# Reading a minibinder's interface with an SRPBCC family protein

The target, an SRPBCC family protein from a Chloroflexota bacterium: MPSAEPRRGPQREAIEGGEDLATNERSVETTASPQAAWKIWSDASTWPEWNPDVQSMTLTGPFAAGTTGTMKTKQGTRAVQLTEVVPGKSFRLETTVIPLTRFAFECKVSPGSTGKTTLSQAIVVGGPLGGLVGGMMGKQIANTFPALLQGLARSAEKSEGRG

The starting design, a 78-residue helical minibinder: SSEAEIFLRLFRRIMKYMAEEGKNVSPKVEEYAYKILTSPNPDEVVEEVAKSLSEEELKEFIMLLQIIQAMAEEEEEQ

Here is the predicted structure of the unmutated complex.
């Protein structure tokens, strides 16, 4: 949900055109293994330790598609749902921040440069107001991702005895 | 629906609070926030918002809706 355009501008949501979903996605590399990063990311109880935006994160069940939960942030408490989980690789977490929207965070663990792992997160805003809200807020939201990804990377590196 | 009734009640509360505090939003922002919360055709209202509101007014509009959503969630939690 990238290169949020002043509208000002164009659409996304299209396969090609003026919009680039990559501008709403950020990534970092880590020396931690994919398995170490996944273990920490998929353990909701760890999120307050490494994610500066989360005060608490509680799931009603396992880290699997369909599981709901509650996430507390400085801006308030939000109901969340895991809508997709590919174990060891990716998940999608959805919530509502604004009426008539669906905020989806798409999170991935993938191979990086030699000996490293890439951690990435994107924001997709759907629903009737999704295009407008995504265009206004998507880039700003994505700019918060590097800090949390670096926190995750450091936690994963520490769990493997790396520094 | 009862959800729409909740949003409208909260909308009226926040508008009254802001007026009492001397914190005005644009009249267009107030009008469109009411319209989007009550319209059976939200896609049409979104199109109007995109054409009619300045960048500053869009920020106010989004901020107002975020507040309403947060208030609604607080009431559901008790």
């Amino acid at each position: 949900m990238p290169s949020a355009e002043p509208r000002r501008g164009p659409q996304r949501e299209a396969i090609e055109g003026g919009e680039d979903l990559a501008t709403n996605e950020r990534s970092v590399e880590t020396t931690a293994s994919p398995q170490a990063a996944w273990k920490i990311w998929s353990d909701a109880s760890t999120w307050p330790e490494w994610n500066p935006d989360v005060q608490s994160m509680t799931l009603t069940g396992p880290f699997a598609a369909g599981t709901t939960g509650t996430m507390k942030t400085k801006q308030g408490t939000r109901a969340v749902q895991l809508t997709e989980v590919v174990p060891g690789k990716s998940f999608r977490l959805e919530t509502t921040v604004i009426p008539l929207t669906r905020f989806a965070f798409e999170c991935k663990v993938s191979p990086g440069s030699t000996g490293k792992t890439t951690l990435s997160q994107a924001i997709v805003v759907g629903g009737p107001l999704g295009g407008l809200v995504g265009g206004m807020m998507g880039k700003q939201i994505a700019n918060t991702f590097p800090a949390l990804l670096q926190g995750l990377a450091r936690s994963a590196e520490k769990s493997e005895g790396r520094g | 629906s009862s959800e729409a009734e909740i949003f409208l009640r909260l909308f009226r509360r926040i508008m009254k609070y802001m007026a009492e505090e001397g914190k005005n939003v644009s009249p267009k922002v107030e009008e469109y926030a009411y319209k989007i919360l009550t319209s059976p055709n939200p896609d049409e209202v979104v199109e109007e918002v995109a054409k009619s509101l300045s960048e500053e007014e869009l920020k106010e509009f989004i901020m107002l809706l975020q507040i309403i959503q947060a208030m609604a969630e607080e009431e559901e939690e008790q």

The site is largely hydrophobic. The target's T96, V97, I98, P99, L100 and P128 lie in loops, and L129, L132, V133, M136 and M137 in helices. A more polar edge comprises strand residues T70, T77, R78 and A79, with Q75 in a loop.

Every structure and outcome here is a prediction, untested by experiment. Each candidate makes substitutions in the running best, initially the starting design, and is compared with it.

## The hydrophobic patch

Q: Is predicted binding better after F7→L + A50→E, or not?

A: Better, yes. In the binder's helix 1, leucine keeps the contact phenylalanine had with the target's P99. In helix 3, A50 has no consistent partner, while the longer glutamate just reaches the target's L132. These small differences do not clearly explain the gain or show which substitution supplies it. Both enter the running best.

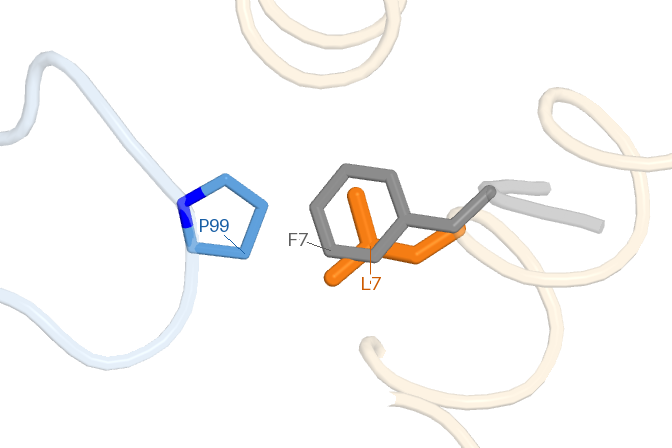
F7→L beside the target's P99, with the old side chain gray, the new one orange and target residues blue. Only one of the repeated predictions is pictured each time, with dashes for its possible hydrogen bonds; the text follows the consensus of the predictions, so the two can differ.

Q: What is the expected outcome of E50→A + L58→R?

A: Binding is likely much impaired, and the binder cannot be placed reliably. Its L58, in helix 4, normally rests against the target's L132 and M136, an unfavorable setting for a charge. Since A50 merely restores the starting residue, arginine is the likelier cause. Neither is kept.

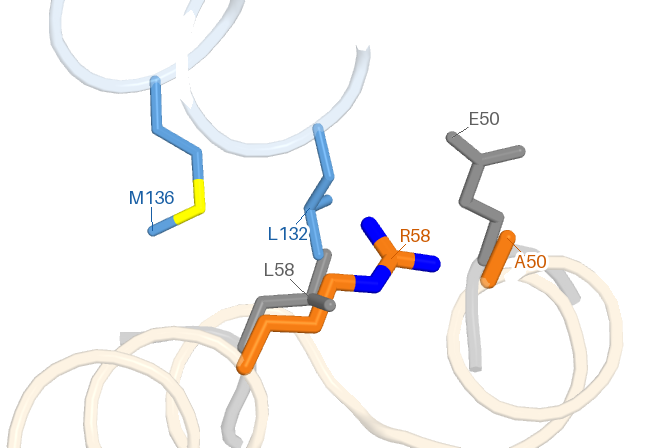
L58→R + E50→A, with the target's L132 and M136.

Q: What happens to modelled binding if we introduce I36→L + P42→L?

A: It decreases. Binder position 36, in helix 2, keeps the target's L100 and adds L129. Position 42, in helix 3, keeps the target's P128 and adds L100. The wider contact does not explain the loss, though proline may help shape the binder's backbone here. The running best stands.

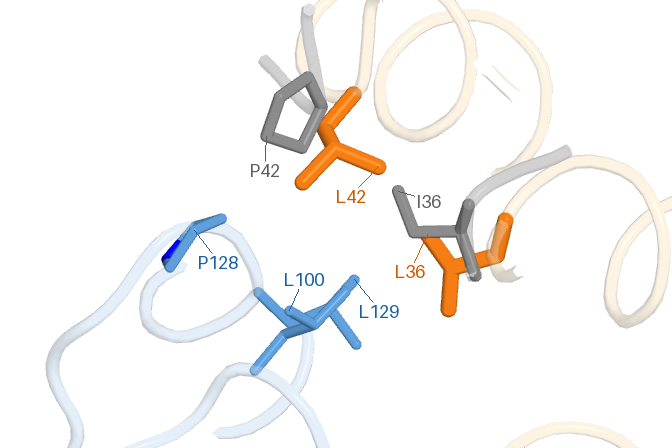
I36→L + P42→L, with the target's L100, P128 and L129.

Q: How would predicted binding shift if the binder took on L65→F + Q66→D?

A: It would weaken sharply, leaving no dependable model of the complex. In helix 4, the binder's L65 lies against the target's I98, and Q66 against V97 and I98. A ring may crowd this spot, and a short acid is a poor partner for greasy side chains. Either could be responsible, and both are discarded.

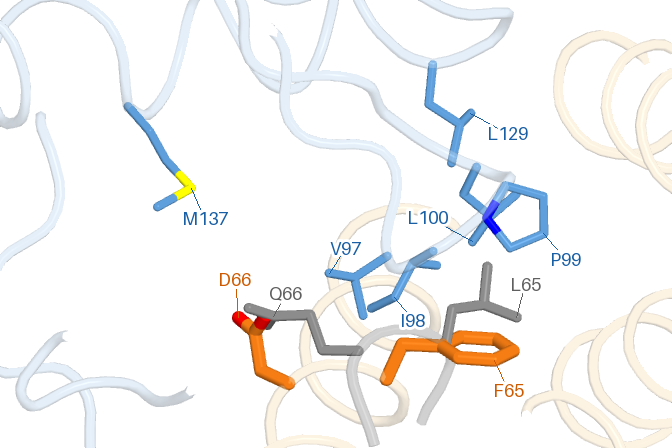
Q66→D + L65→F, with the target's V97, I98, P99 and L100.

Q: Would the L37→R variant be preferred over the running best?

A: No, the running best is predicted to bind far better. The binder's L37, in helix 2, only grazes the target's P99, yet arginine alone leaves the binding position uncertain. Its charge may be unwelcome beside the hydrophobic loop, or leucine may support the binder's own fold. A light contact does not make a position free to change, and L37 stays.

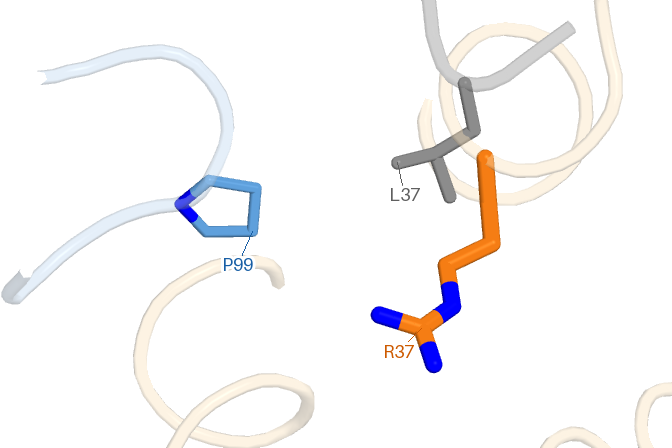
L37→R beside the target's P99.

## Along helix 4

Q: Is the Q66→N + E73→K variant expected to bind more tightly than the running best?

A: No, expected binding is much weaker, with no trustworthy placement. Asparagine keeps the amide of the binder's Q66 but has less reach toward the target's V97 and I98. Further along helix 4, E73 brushes the target's T77, R78 and T96, so lysine could bring like charges together near R78. The effects cannot be separated, and neither substitution is kept.

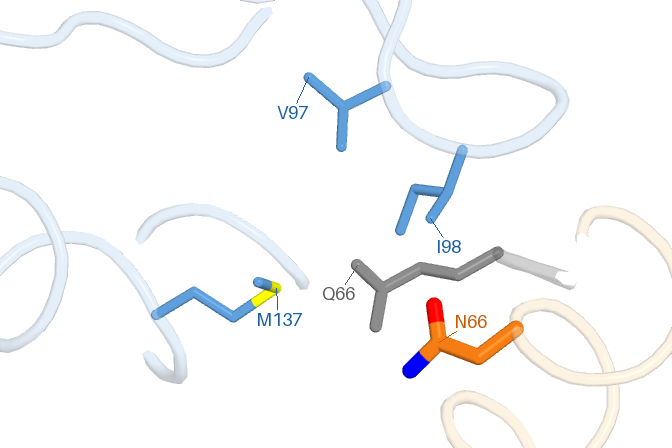
Q66→N, with the target's V97, I98 and M137.

Q: Does V49→H + L58→M make predicted binding better?

A: No, it is far worse, and the complex is no longer modelled convincingly. The binder's V49, in helix 3, lightly touches the target's L132, which L58 also meets along with M136. Histidine brings a polar ring to this patch, while methionine stays hydrophobic but changes shape. Either may spoil the fit, so the running best is retained.

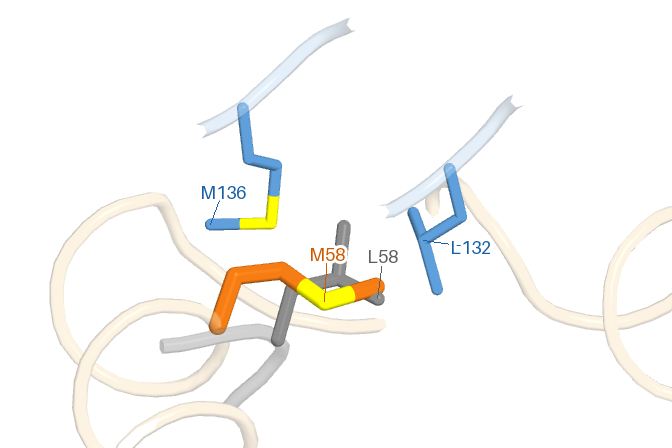
L58→M, with the target's L132 and M136.

Q: Relative to the running best, what outcome is expected from L58→H + Q66→D?

A: Binding is likely severely impaired, with no clear docking arrangement. Histidine replaces the binder's leucine against the target's L132 and M136, and aspartate replaces its glutamine against V97 and I98. Making both contacts more polar plausibly costs hydrophobic burial. Both are dropped.

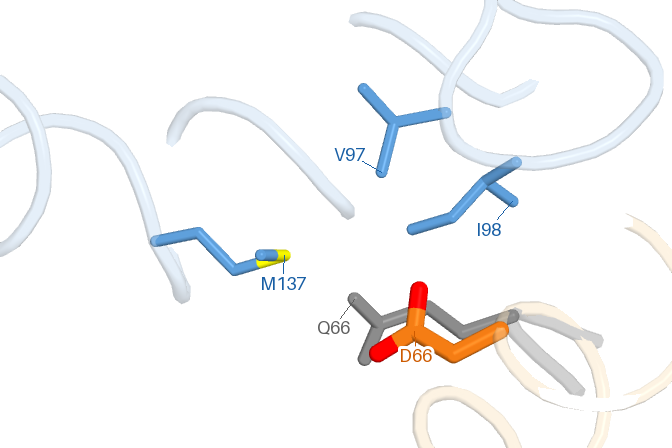
Q66→D laid over the running best's pose, with the target's V97, I98 and M137.

Q: Suppose we introduce L65→I + E73→Q. What happens to computed binding?

A: It falls steeply, and the binder's position becomes unreliable. Both substitutions look mild, but isoleucine branches nearer the backbone than the binder's L65 and may meet the target's I98 awkwardly. Glutamine also removes the negative charge near the target's R78. We cannot tell which matters more, and neither carries forward.

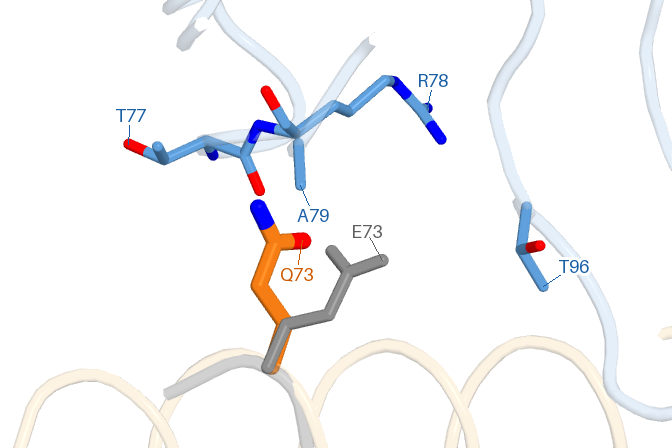
E73→Q laid over the running best's pose, with the target's T77, R78, A79 and T96.

Q: How would modelled binding shift with L58→Y + E77→K?

A: It would weaken greatly, and no credible arrangement emerges. Tyrosine may be too bulky for the place the binder's L58 fills against the target's L132 and M136. At the end of helix 4, the binder's E77 skims the target's T77, so lysine would add positive charge near R78. Neither explanation is isolated, and the running best stands.

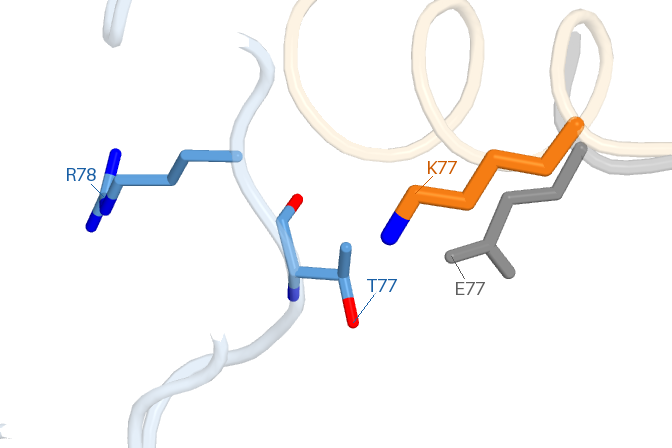
E77→K laid over the running best's pose, with the target's T77 and R78.

## Between the target's loop and strands

Q: Would the E73→R variant be preferred for engaging the target?

A: No, the running best is predicted to bind better. The binder's E73 has only glancing contact with the target's T77, R78 and T96. Arginine settles against T77 and A79 and forms a hydrogen bond to the backbone of T96, yet still loses. Reversing the charge near the target's R78 probably costs more than those contacts return. E73 stays.

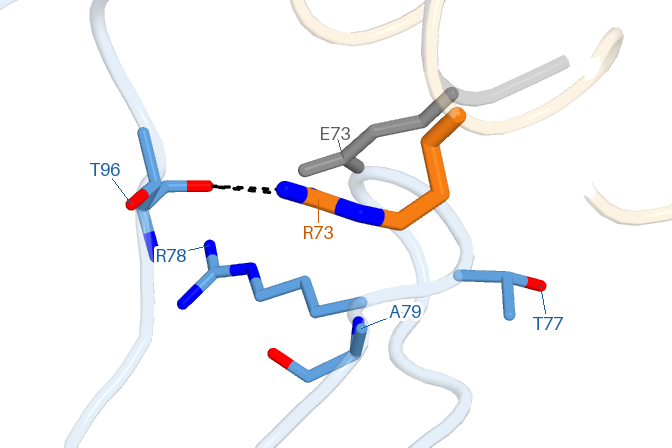
E73→R, with the target's T77, R78, A79 and T96.

Q: Does the L65→W + E73→Y variant bind more tightly in the prediction?

A: No, predicted binding is far weaker, and the placement is unresolved. Tryptophan needs much more room than the binder's L65 beside the target's I98, and tyrosine gives up the acid near the target's R78. Crowding, lost charge or both could account for the result. Both are set aside.

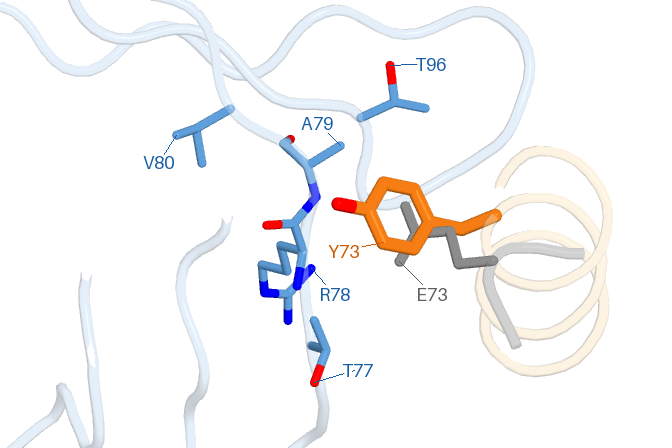
E73→Y laid over the running best's pose, with the target's T77, R78, A79 and T96.

Q: Is modelled binding better after L58→A + L65→I, or not?

A: It is much worse, without a dependable bound structure. Alanine removes most of the binder side chain that covers the target's L132 and M136, while isoleucine reshapes the contact with I98. Both are nonpolar, which suggests that size and shape matter as well as hydrophobicity. The leucines remain.

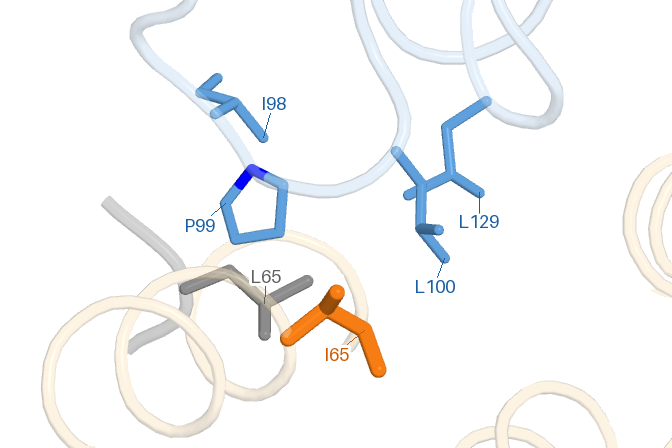
L65→I, with the target's I98, P99, L100 and L129.

Q: What binding outcome is expected from D43→E + Q66→Y?

A: Binding is likely improved. In the binder's helix 3, the longer glutamate turns a faint touch on the target's P128 into firm contact. Tyrosine keeps the target's V97 and I98 and adds a hydrogen bond to R78, which also gains a salt bridge with the binder's E73. A ring tipped with a hydroxyl seems suited to this boundary between greasy and polar surface, though the credit cannot be divided. Both substitutions join the running best.

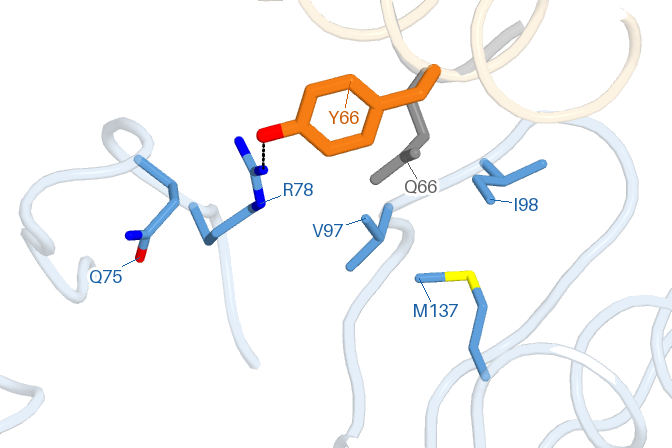
Q66→Y, with the target's Q75, R78, V97, I98 and M137.

## Around the target's R78

Q: If we introduce L65→E + Y66→D, what happens to predicted binding?

A: It drops heavily, and the binder has no well-defined position. Its L65 now lies against the target's I98 and P99, while Y66 covers V97 and I98 and bonds to R78. Adjacent acids in their place would probably be costly to bury against this loop, even with R78 nearby. Neither is adopted.

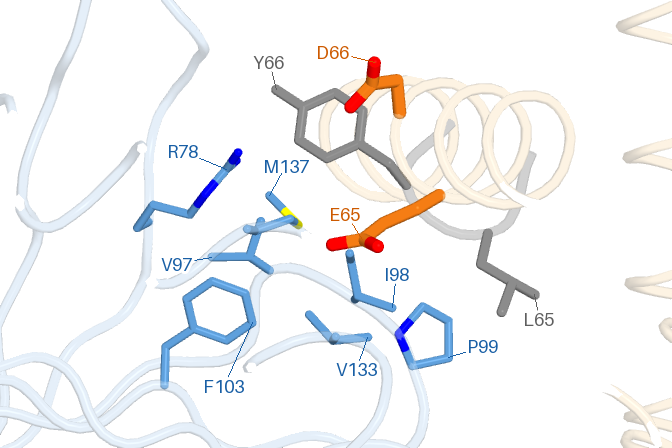
L65→E + Y66→D laid over the running best's pose, with the target's R78, V97, I98 and P99.

Q: How would computed binding shift if the binder took on E73→D?

A: It would probably strengthen. Aspartate keeps the salt bridge that glutamate makes with the target's R78, while elsewhere the binder's F61 loses contact with the target's L132. The contacts do not explain the gain, although a shorter acid may give up less flexibility to form the same bridge. D73 enters the running best.

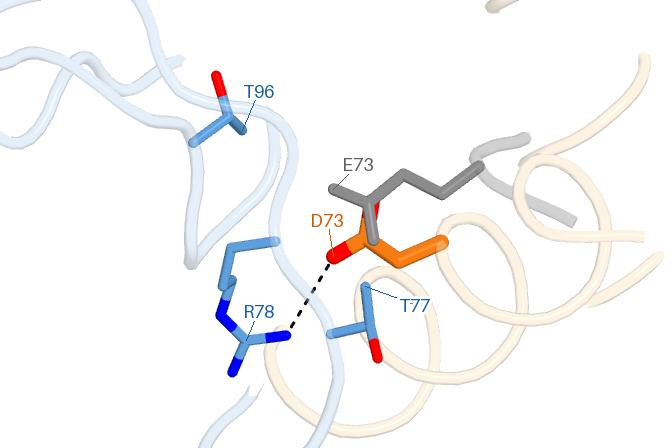
E73→D, with the target's T77, R78 and T96.

Q: Would the E43→P + Q69→R variant be preferred over the running best?

A: No, the running best is predicted to bind much better. Proline at binder position 43 loses the contact with the target's P128 and may disturb helix 3. In helix 4, Q69 spans the target's T96, V97, I98 and P99, whereas arginine holds only V97 and P99. Either loss could contribute, and both substitutions are dropped.

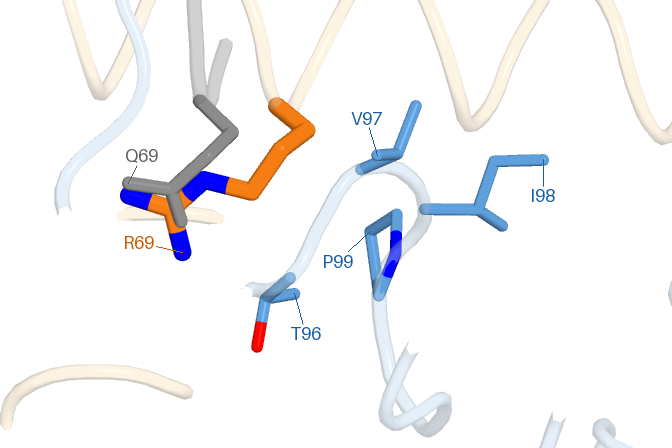
Q69→R, with the target's T96, V97, I98 and P99.

Q: Is the A70→Q + E77→F variant expected to bind more tightly?

A: Yes, it is. In helix 4, the binder's A70 only skirts the target's R78, while glutamine reaches the backbone of Q75 with a hydrogen bond. The binder's E77 meets just the target's T77, while phenylalanine spreads across T70, T77, R78 and A79, where methyl groups and arginine's stem can suit a ring. Together these gains appear to outweigh losing the hydrogen bond from the binder's Y66 to R78. Both are kept.

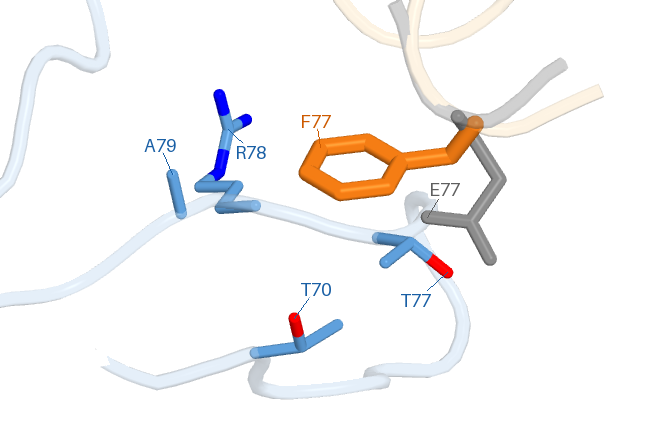
E77→F, with the target's T70, T77, R78 and A79.

## The whole interface

The best design overall carries F7→L + D43→E + A50→E + Q66→Y + A70→Q + E73→D + E77→F. It is predicted to bind far better than the start, with a confidently modelled interface.

Its sequence is: SSEAEILLRLFRRIMKYMAEEGKNVSPKVEEYAYKILTSPNPEEVVEEVEKSLSEEELKEFIMLLYIIQQMADEEEFQ

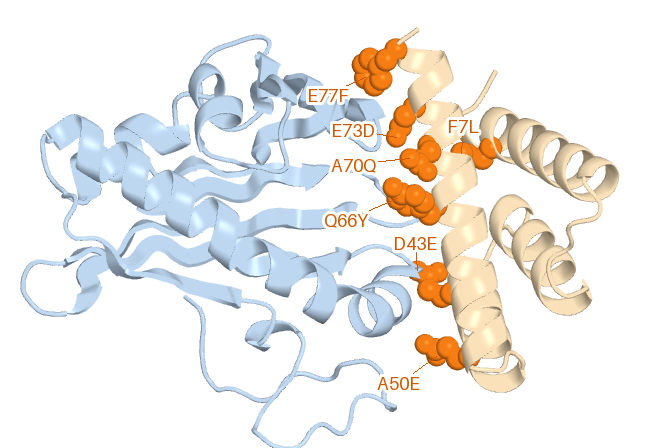
The final complex, with the target pale blue, the binder pale orange and side chains that differ from the start as orange spheres.

The predictions favor a closely fitted hydrophobic center built on helix 4. The binder's L58 meets the target's L132 and M136, I62 meets M136, and L65 meets I98 and P99. Every candidate that replaces L58 or L65 fares far worse, though always with a second substitution present. The binder's Y66 and Q69 complete the cover over the target's T96 to P99 loop.

Around that center, the predictions favor keeping the binder's L7 by the target's P99, I36 by L100 and L129, V46 by L129, and P42 and E43 by P128. At the strand edge, they favor glutamine at binder position 70 together with an aromatic ring at 77. Position 73 does best with a short acid, although its salt bridge to the target's R78 is not among the final model's main contacts.

They disfavor arginine at binder positions 37 and 73, each tested alone. Paired substitutions also argue, less directly, against reshaping the central leucines, placing short polar side chains at 66 or arginine at 69, and bringing charge onto the target's hydrophobic loop.